# Reshaping a minibinder's interface with a DUF4093 domain-containing protein

The target, a DUF4093 domain-containing protein from Oscillospiraceae: MEKLKISRAIIVEGKYDKIKLSSIVDGVIIVTNGFRIYKDPDKAALIRYYAQHGGIAILTDSDTAGFRIRGHIKGIVPKGDIVNVYVPEIFGKEKRKTEPSKEGLLGVEGVPADIIREAFEKAGIIGEKVADRELMTKLDFYELGLSGRPDSSRLRQLVCEKLSLPKKLTANALLEVVNTMLDKESLQALIEELTSENNKDKENSVD

The starting 80-residue minibinder: GRSLEEKLAEVEAILEKEFGPEVARDIVKELYKLFKKHPNPSEEEKFNIAGFFIEPLMEGSPESEIKAFARRLAKVLSSN

The site had two neighbouring patches. On one, target I19 and V31 lay among the basic K15, K18, R36 and K43. On the other, target residues K138 to E143 adjoined the S147–R149 loop and A171 and N172. The binder met them mostly with helices 2 and 3 and the loop after each.

All structures and binding effects here were computed, not measured. Below, target residues are labelled as such, and the rest belong to the binder. Each mutant was made from, and compared with, the best design so far, called the incumbent.

## Around target I19

Against the target, the V23Q mutant was predicted to perform better than the starting design, and it became the incumbent. V23 in helix 2 had rested against target I19, whereas glutamine found no steady partner. Other contacts also disappeared, including D26's salt bridge to target K3, so the contacts did not explain the gain.

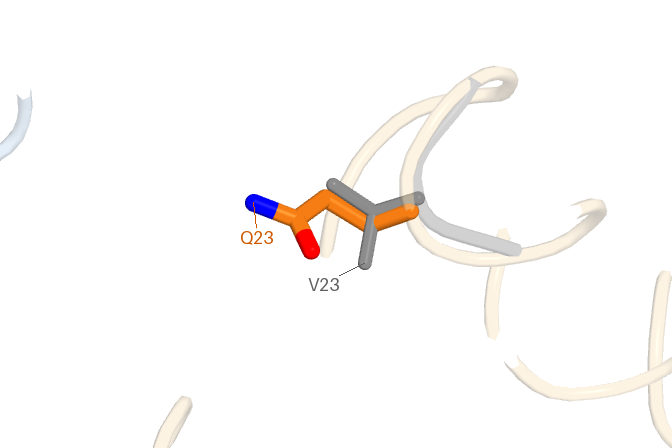
V23Q with the old binder laid onto the new pose, old side chain gray and new orange; target residues, blue in close-ups, are too distant to appear. Only one of the repeated predictions is pictured each time, with dashes for its possible hydrogen bonds; the discussion ignores those that don't recur across predictions.

L57F with S61D was evaluated for its effect on binding, and the prediction was favorable, so both were kept. Neither position had a steady contact in the incumbent. The pose shifted, F57 in helix 3 reached target I19, and D61 in the following loop formed a salt bridge with target K15. D26 also regained target K3. Either the added hydrophobic cover or the complementary charge could have helped.

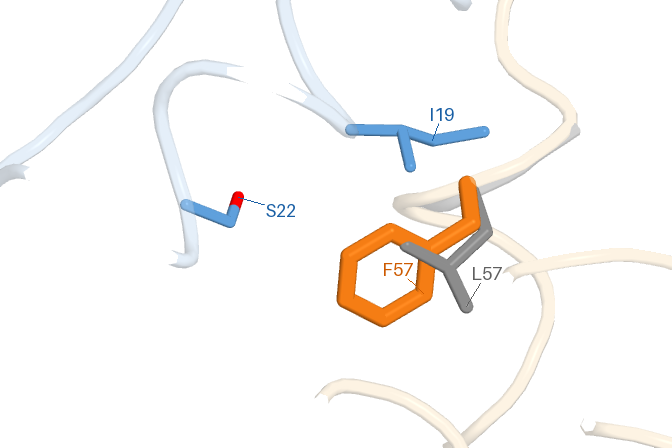
L57F beside target I19 and S22, with the old binder laid onto the new pose.

## Helices 2 and 3 against target Y142 and N172

Predicted binding by the E45R/F52Y mutant trailed far behind the incumbent's. In helix 3, R45 hydrogen-bonded to target Y142 but brought a positive charge close to target R149. F52 had nestled among target K138, F141, S147, A171 and N172; tyrosine added a hydrogen bond to the target K138 backbone but lost target F141. Charge repulsion and a hydroxyl in a snug pocket were both plausible costs.

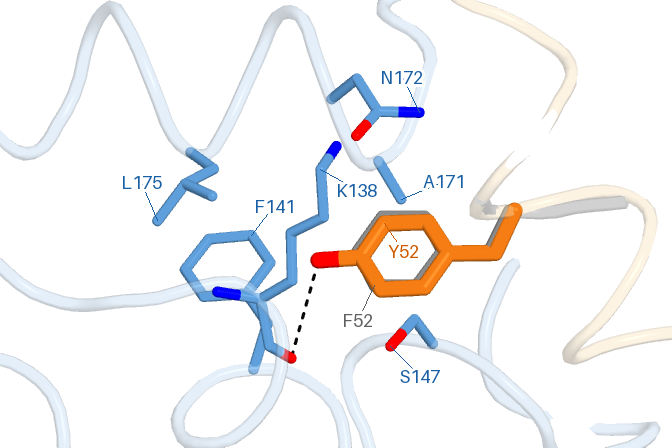
F52Y among target K138, F141, S147, A171, N172 and L175.

The F19I/L34Y mutant was predicted to perform far worse than the incumbent. Position 19 in helix 1 still touched target I19. L34 in helix 2 had spanned target L139 and Y142, but tyrosine kept only the latter. Its polar tip may have suited that greasy surface poorly, though the replacements were not tested separately.

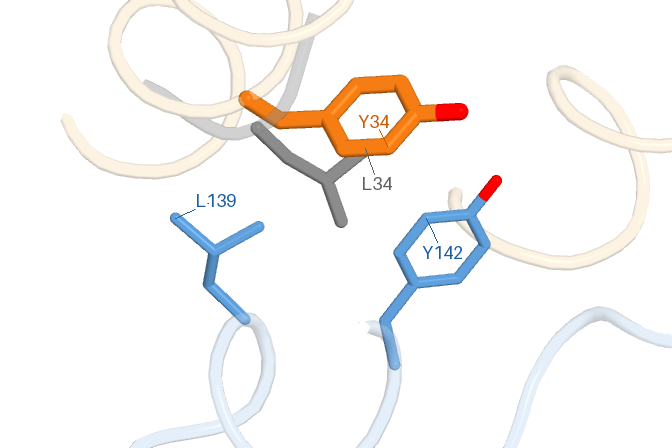
L34Y beside target L139 and Y142.

For L34M with F52P, the computed verdict was strongly unfavorable. No reliable pose emerged, so the new contacts were unknown. Proline would remove the ring from the pocket by target F141 and probably distort helix 3, a more drastic change than putting methionine opposite target L139.

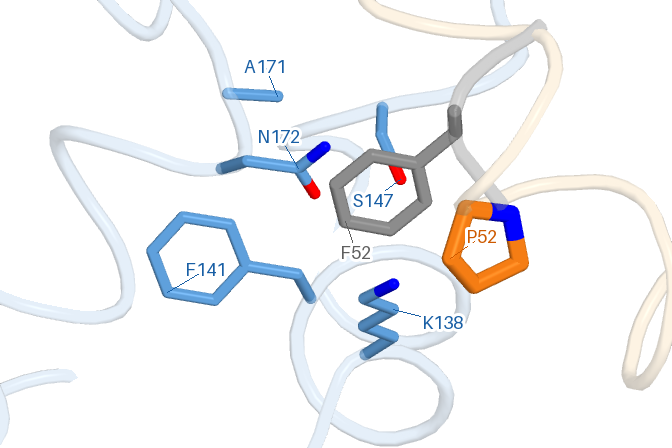
F52P with target K138, F141, S147, A171 and N172.

Modelled binding by the E55D/P56E mutant fell short of the incumbent's. In helix 3, D55 kept the hydrogen bond to target N172. E56 gained a salt bridge to target K138 but also approached the like-charged target E176, and N48 lost its hydrogen bond to the target G148 backbone. The new ion pair apparently did not offset the other changes.

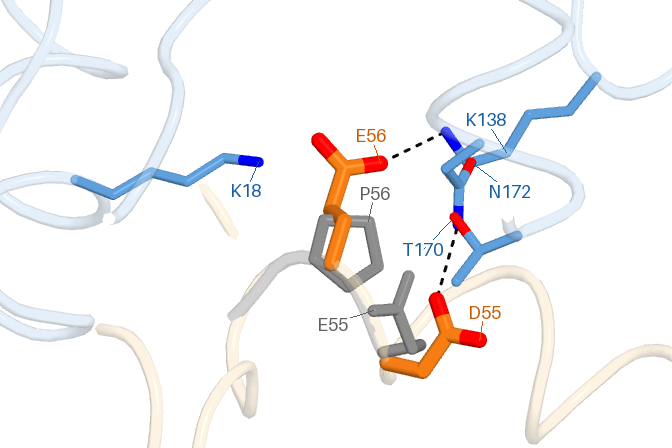
P56E and E55D near target K18, K138, T170 and N172.

Against the target, the L34M/E45R/F52T/E59D mutant was expected to do far worse than the incumbent. It could not be placed with confidence. Threonine probably underfilled the F52 pocket, arginine again risked repelling target R149, and shortening loop residue E59 may have strained its salt bridges to target K18 and K43. No single replacement could be blamed.

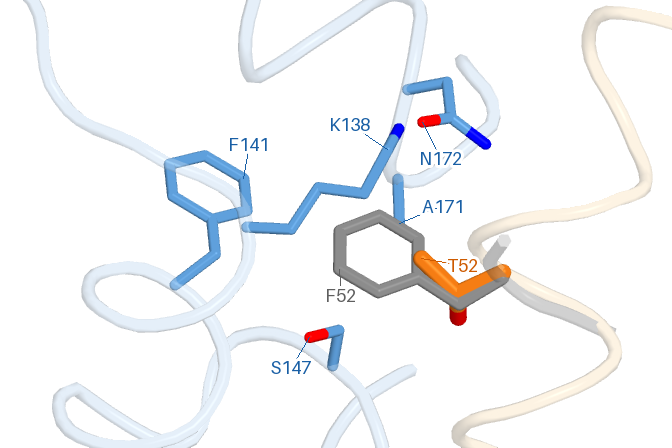
F52T laid onto the earlier pose, with target K138, F141, S147, A171 and N172.

## The surface from target L139 to the G148 loop

Q23V, P41V, I49E and S78N were evaluated together, and the predicted effect was favorable; all were carried forward. I49 in helix 3 had simply leaned on target Y142. Glutamate preserved that contact while hydrogen-bonding to target S147 and the G148 backbone, its carbon stem suiting the ring and its carboxylate the polar loop.

V41, in the loop before helix 3, newly reached target Y142, and E45 regained a hydrogen bond to that tyrosine. The restored V23 only grazed the target, and N78 in helix 4 made no lasting contact.

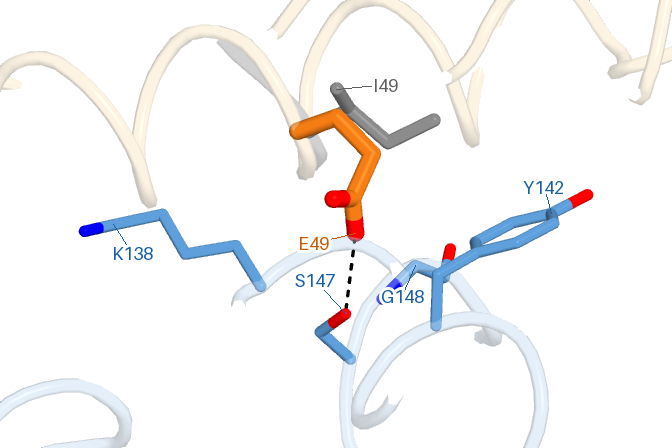
I49E beside target K138, Y142, S147 and G148.

Predicted binding by the L34K/V41Y/E49M/F52E mutant lagged far behind the incumbent's. Without a trustworthy pose, only the old contacts offered clues. Charges replaced the hydrophobic side chains facing target L139 and F141, and methionine could not reproduce E49's hydrogen bonds to the target loop.

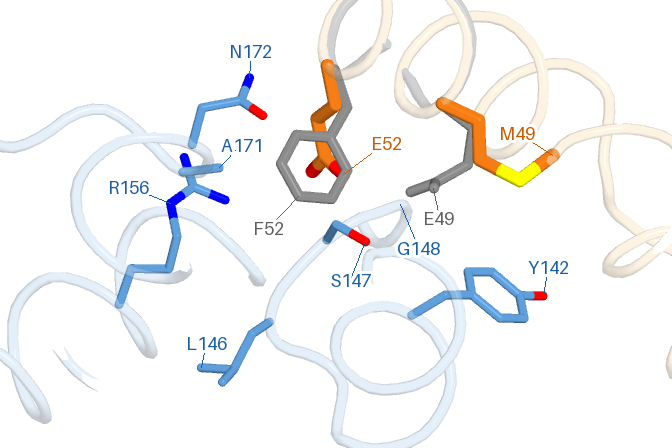
F52E and E49M laid onto the earlier pose, with target residues including Y142, S147, G148 and N172.

The G1M/L34F mutant was predicted to outperform the incumbent and took its place. Like leucine, F34 lay across target L139 and Y142, while nearby K37 now touched target L139 and E59 gained a hydrogen bond to the target V31 backbone. The N-terminal M1 had no steady contact, making the broader nonpolar surface of F34 the likelier, though unisolated, cause.

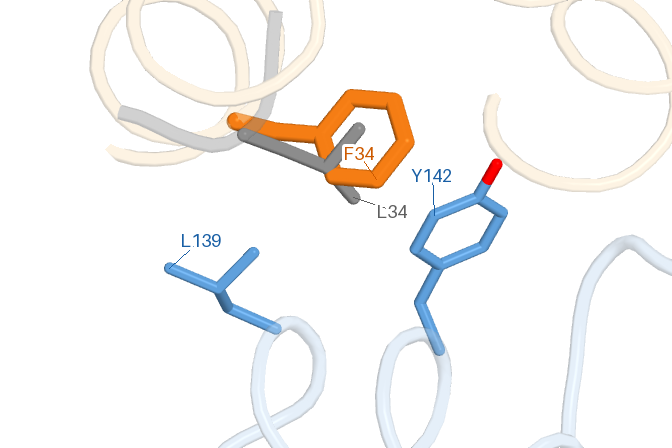
L34F beside target L139 and Y142.

E49S was evaluated alone, and the computed call was unfavorable. Serine kept none of glutamate's contacts with target Y142, S147 and G148. This clean comparison suggested that polarity was not enough at position 49: the side chain also needed the length to reach the loop.

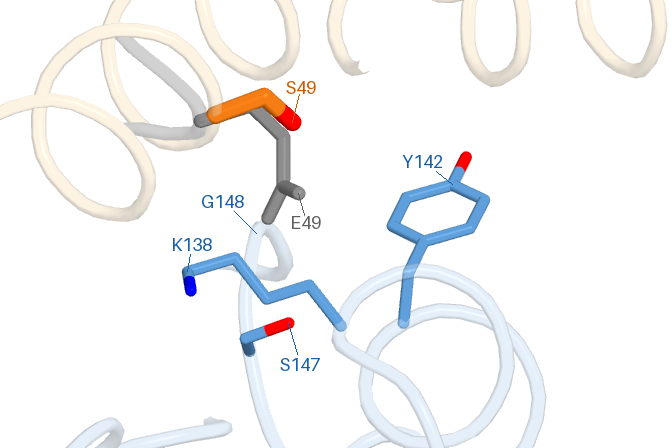
E49S with target K138, Y142, S147 and G148.

Modelled binding by the V41I/F52D mutant fell far below the incumbent's. No dependable complex was obtained. Isoleucine was a modest enlargement next to target Y142, whereas aspartate exchanged the pocket-filling ring for a short, charged group that is costly to bury. That made F52D the stronger suspect.

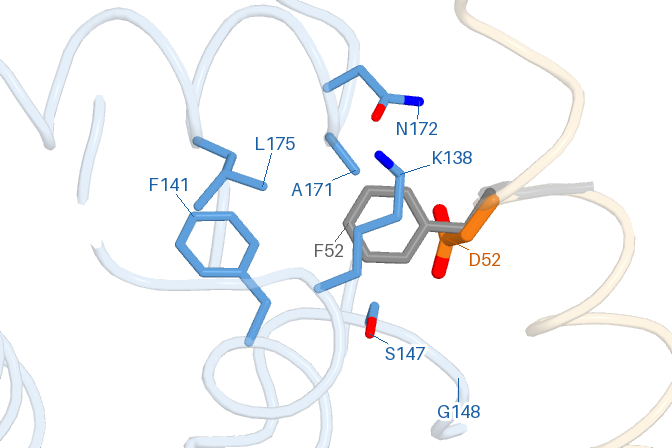
F52D laid onto the earlier pose, with target residues including K138, F141, A171 and N172.

## Polar and aromatic contacts across both patches

Against the target, the D26G/V41L mutant was predicted to fare far worse than the incumbent. L41 still touched target Y142, but glycine removed the salt bridge from helix 2 to target K3. Glycine also tends to destabilize helices, so the cost may have been partly structural, although the larger leucine could have contributed.

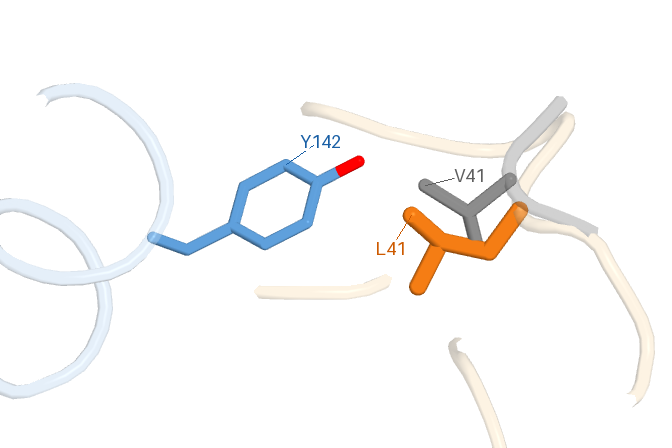
V41L next to target Y142.

For F34A with N48E, the prediction was strongly unfavorable. The binding pose was too uncertain to interpret. Alanine presumably left target L139 and Y142 uncovered. In helix 3, N48 had hydrogen-bonded to the target G148 backbone, and glutamate would replace its amide with another negative charge right beside E49.

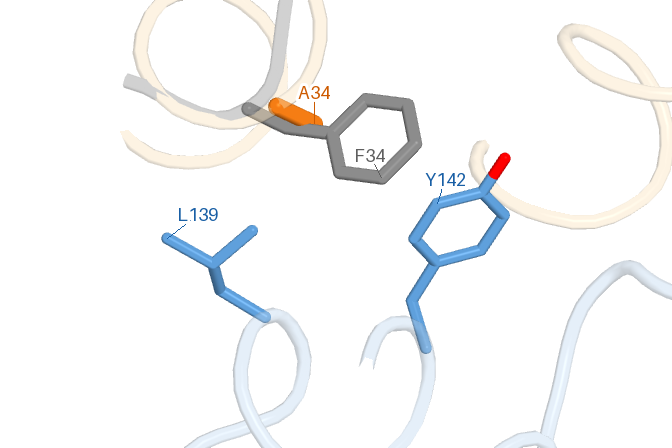
F34A laid onto the earlier pose, beside target L139 and Y142.

Computed binding by the F34L/E49I/D61S/N78S mutant trailed the incumbent's by a wide margin. Each replacement restored a starting residue. L34 kept the same partners, and position 78 still had no steady contact. However, I49 lost the hydrogen bonds to target S147 and G148, N48 lost its own to that loop, and S61 offered target K15 a hydrogen bond instead of a salt bridge. Together, these weakened polar links probably mattered.

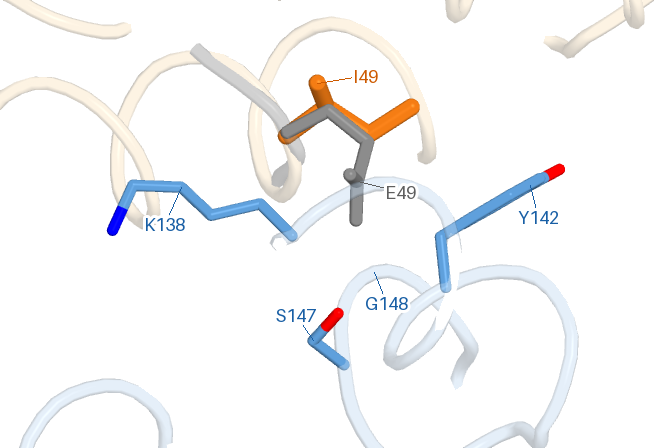
E49I with target K138, Y142, S147 and G148.

The F52W/F57T mutant was predicted to perform much worse than the incumbent. Tryptophan retained the pocket contacts and added a hydrogen bond to target N172, while T57 still touched target I19. The losses lay elsewhere, including V41's contact with target Y142 and E45's salt bridge to target R149. The bulkier ring may have nudged the binder aside, or threonine may have covered target I19 less well.

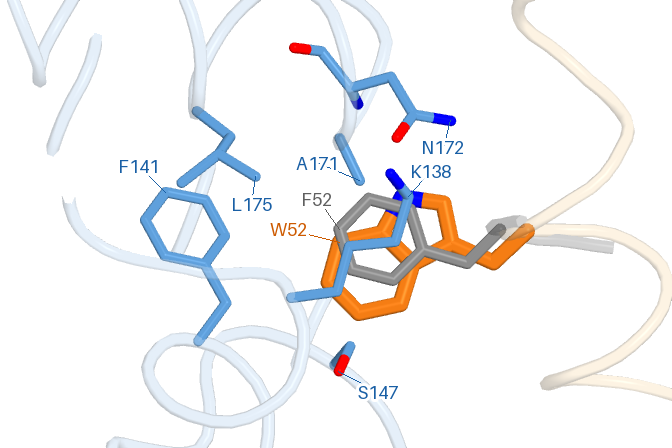
F52W among target K138, F141, S147, A171, N172 and L175.

H38Y with E55H was assessed, and the predicted effect was highly unfavorable. No convincing pose was found. H38, in the loop after helix 2, had touched target Y142 and hydrogen-bonded to target E143, while E55 had touched target T170 and hydrogen-bonded to target N172. Either replacement could have upset that polar geometry.

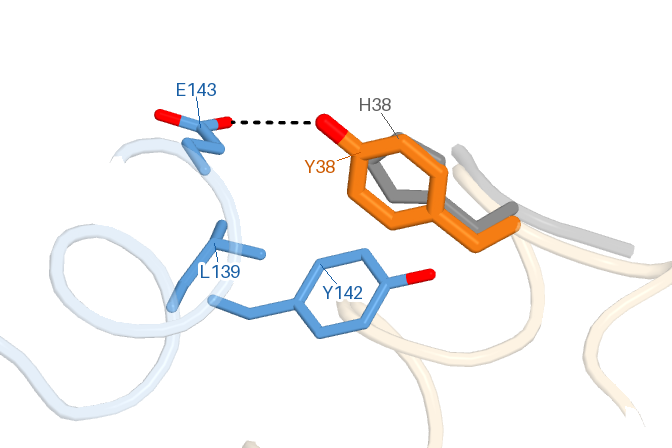
H38Y near target L139, Y142 and E143.

Predicted binding by the F34L/E45A mutant trailed the incumbent's. L34 still met target L139 and Y142, although K37 lost target L139. Alanine touched target G148 but gave up E45's hydrogen bond to target Y142 and salt bridge to target R149, and N48 lost its hold on the loop. The shares of the two replacements remained unresolved.

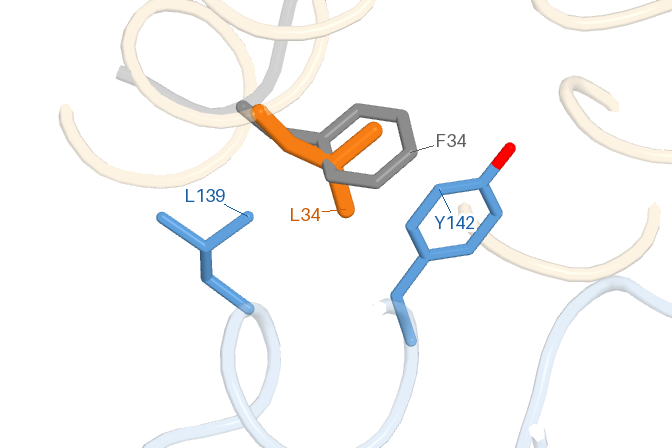
F34L beside target L139 and Y142.

## The whole interface

The best design overall: MRSLEEKLAEVEAILEKEFGPEVARDIVKELYKFFKKHPNVSEEEKFNEAGFFIEPFMEGDPESEIKAFARRLAKVLNSN

It carried G1M, L34F, P41V, I49E, L57F, S61D and S78N, with position 23 back at valine. It was predicted to bind far better than the starting design, and its interface was modelled with confidence.

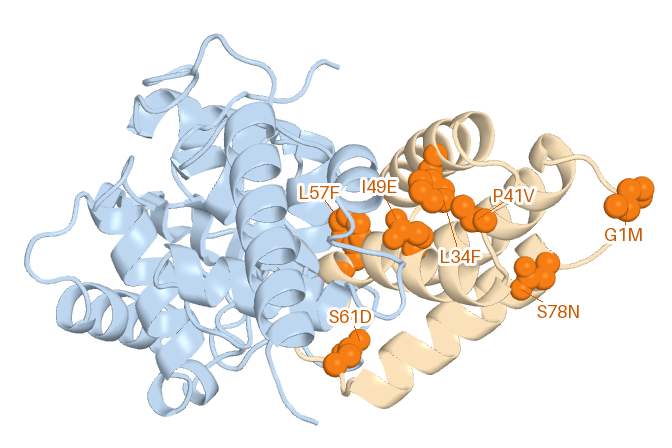
The final complex, target pale blue and binder pale orange, with side chains that differ from the start as orange spheres.

The predictions favored phenylalanine at binder position 52, in the pocket by target F141 and A171, at 34 over target L139 and Y142, and at 57 against target I19, with a compact valine at 41 beside target Y142. Every mutant that replaced F52 fared far worse, though each also carried another replacement.

Around those hydrophobic contacts, they favored polar side chains with suitable reach and charge. E49 at the target S147–G148 loop had the most direct support. Combined replacements pointed to N48 at the same loop, H38 at target E143 and E55 at target N172. They also pointed to acids opposite the target's basic residues: D26 for target K3, E45 for target R149, E59 for target K18 and K43, and D61 for target K15.

With the same caution about combined replacements, the predictions argued against charged or small residues at 34 and 52, a hydroxyl on either ring, extra bulk at 41 or 52, a positive charge facing target R149, and new glycines or prolines in the contacting helices. An added hydrogen bond or salt bridge did not guarantee better predicted binding.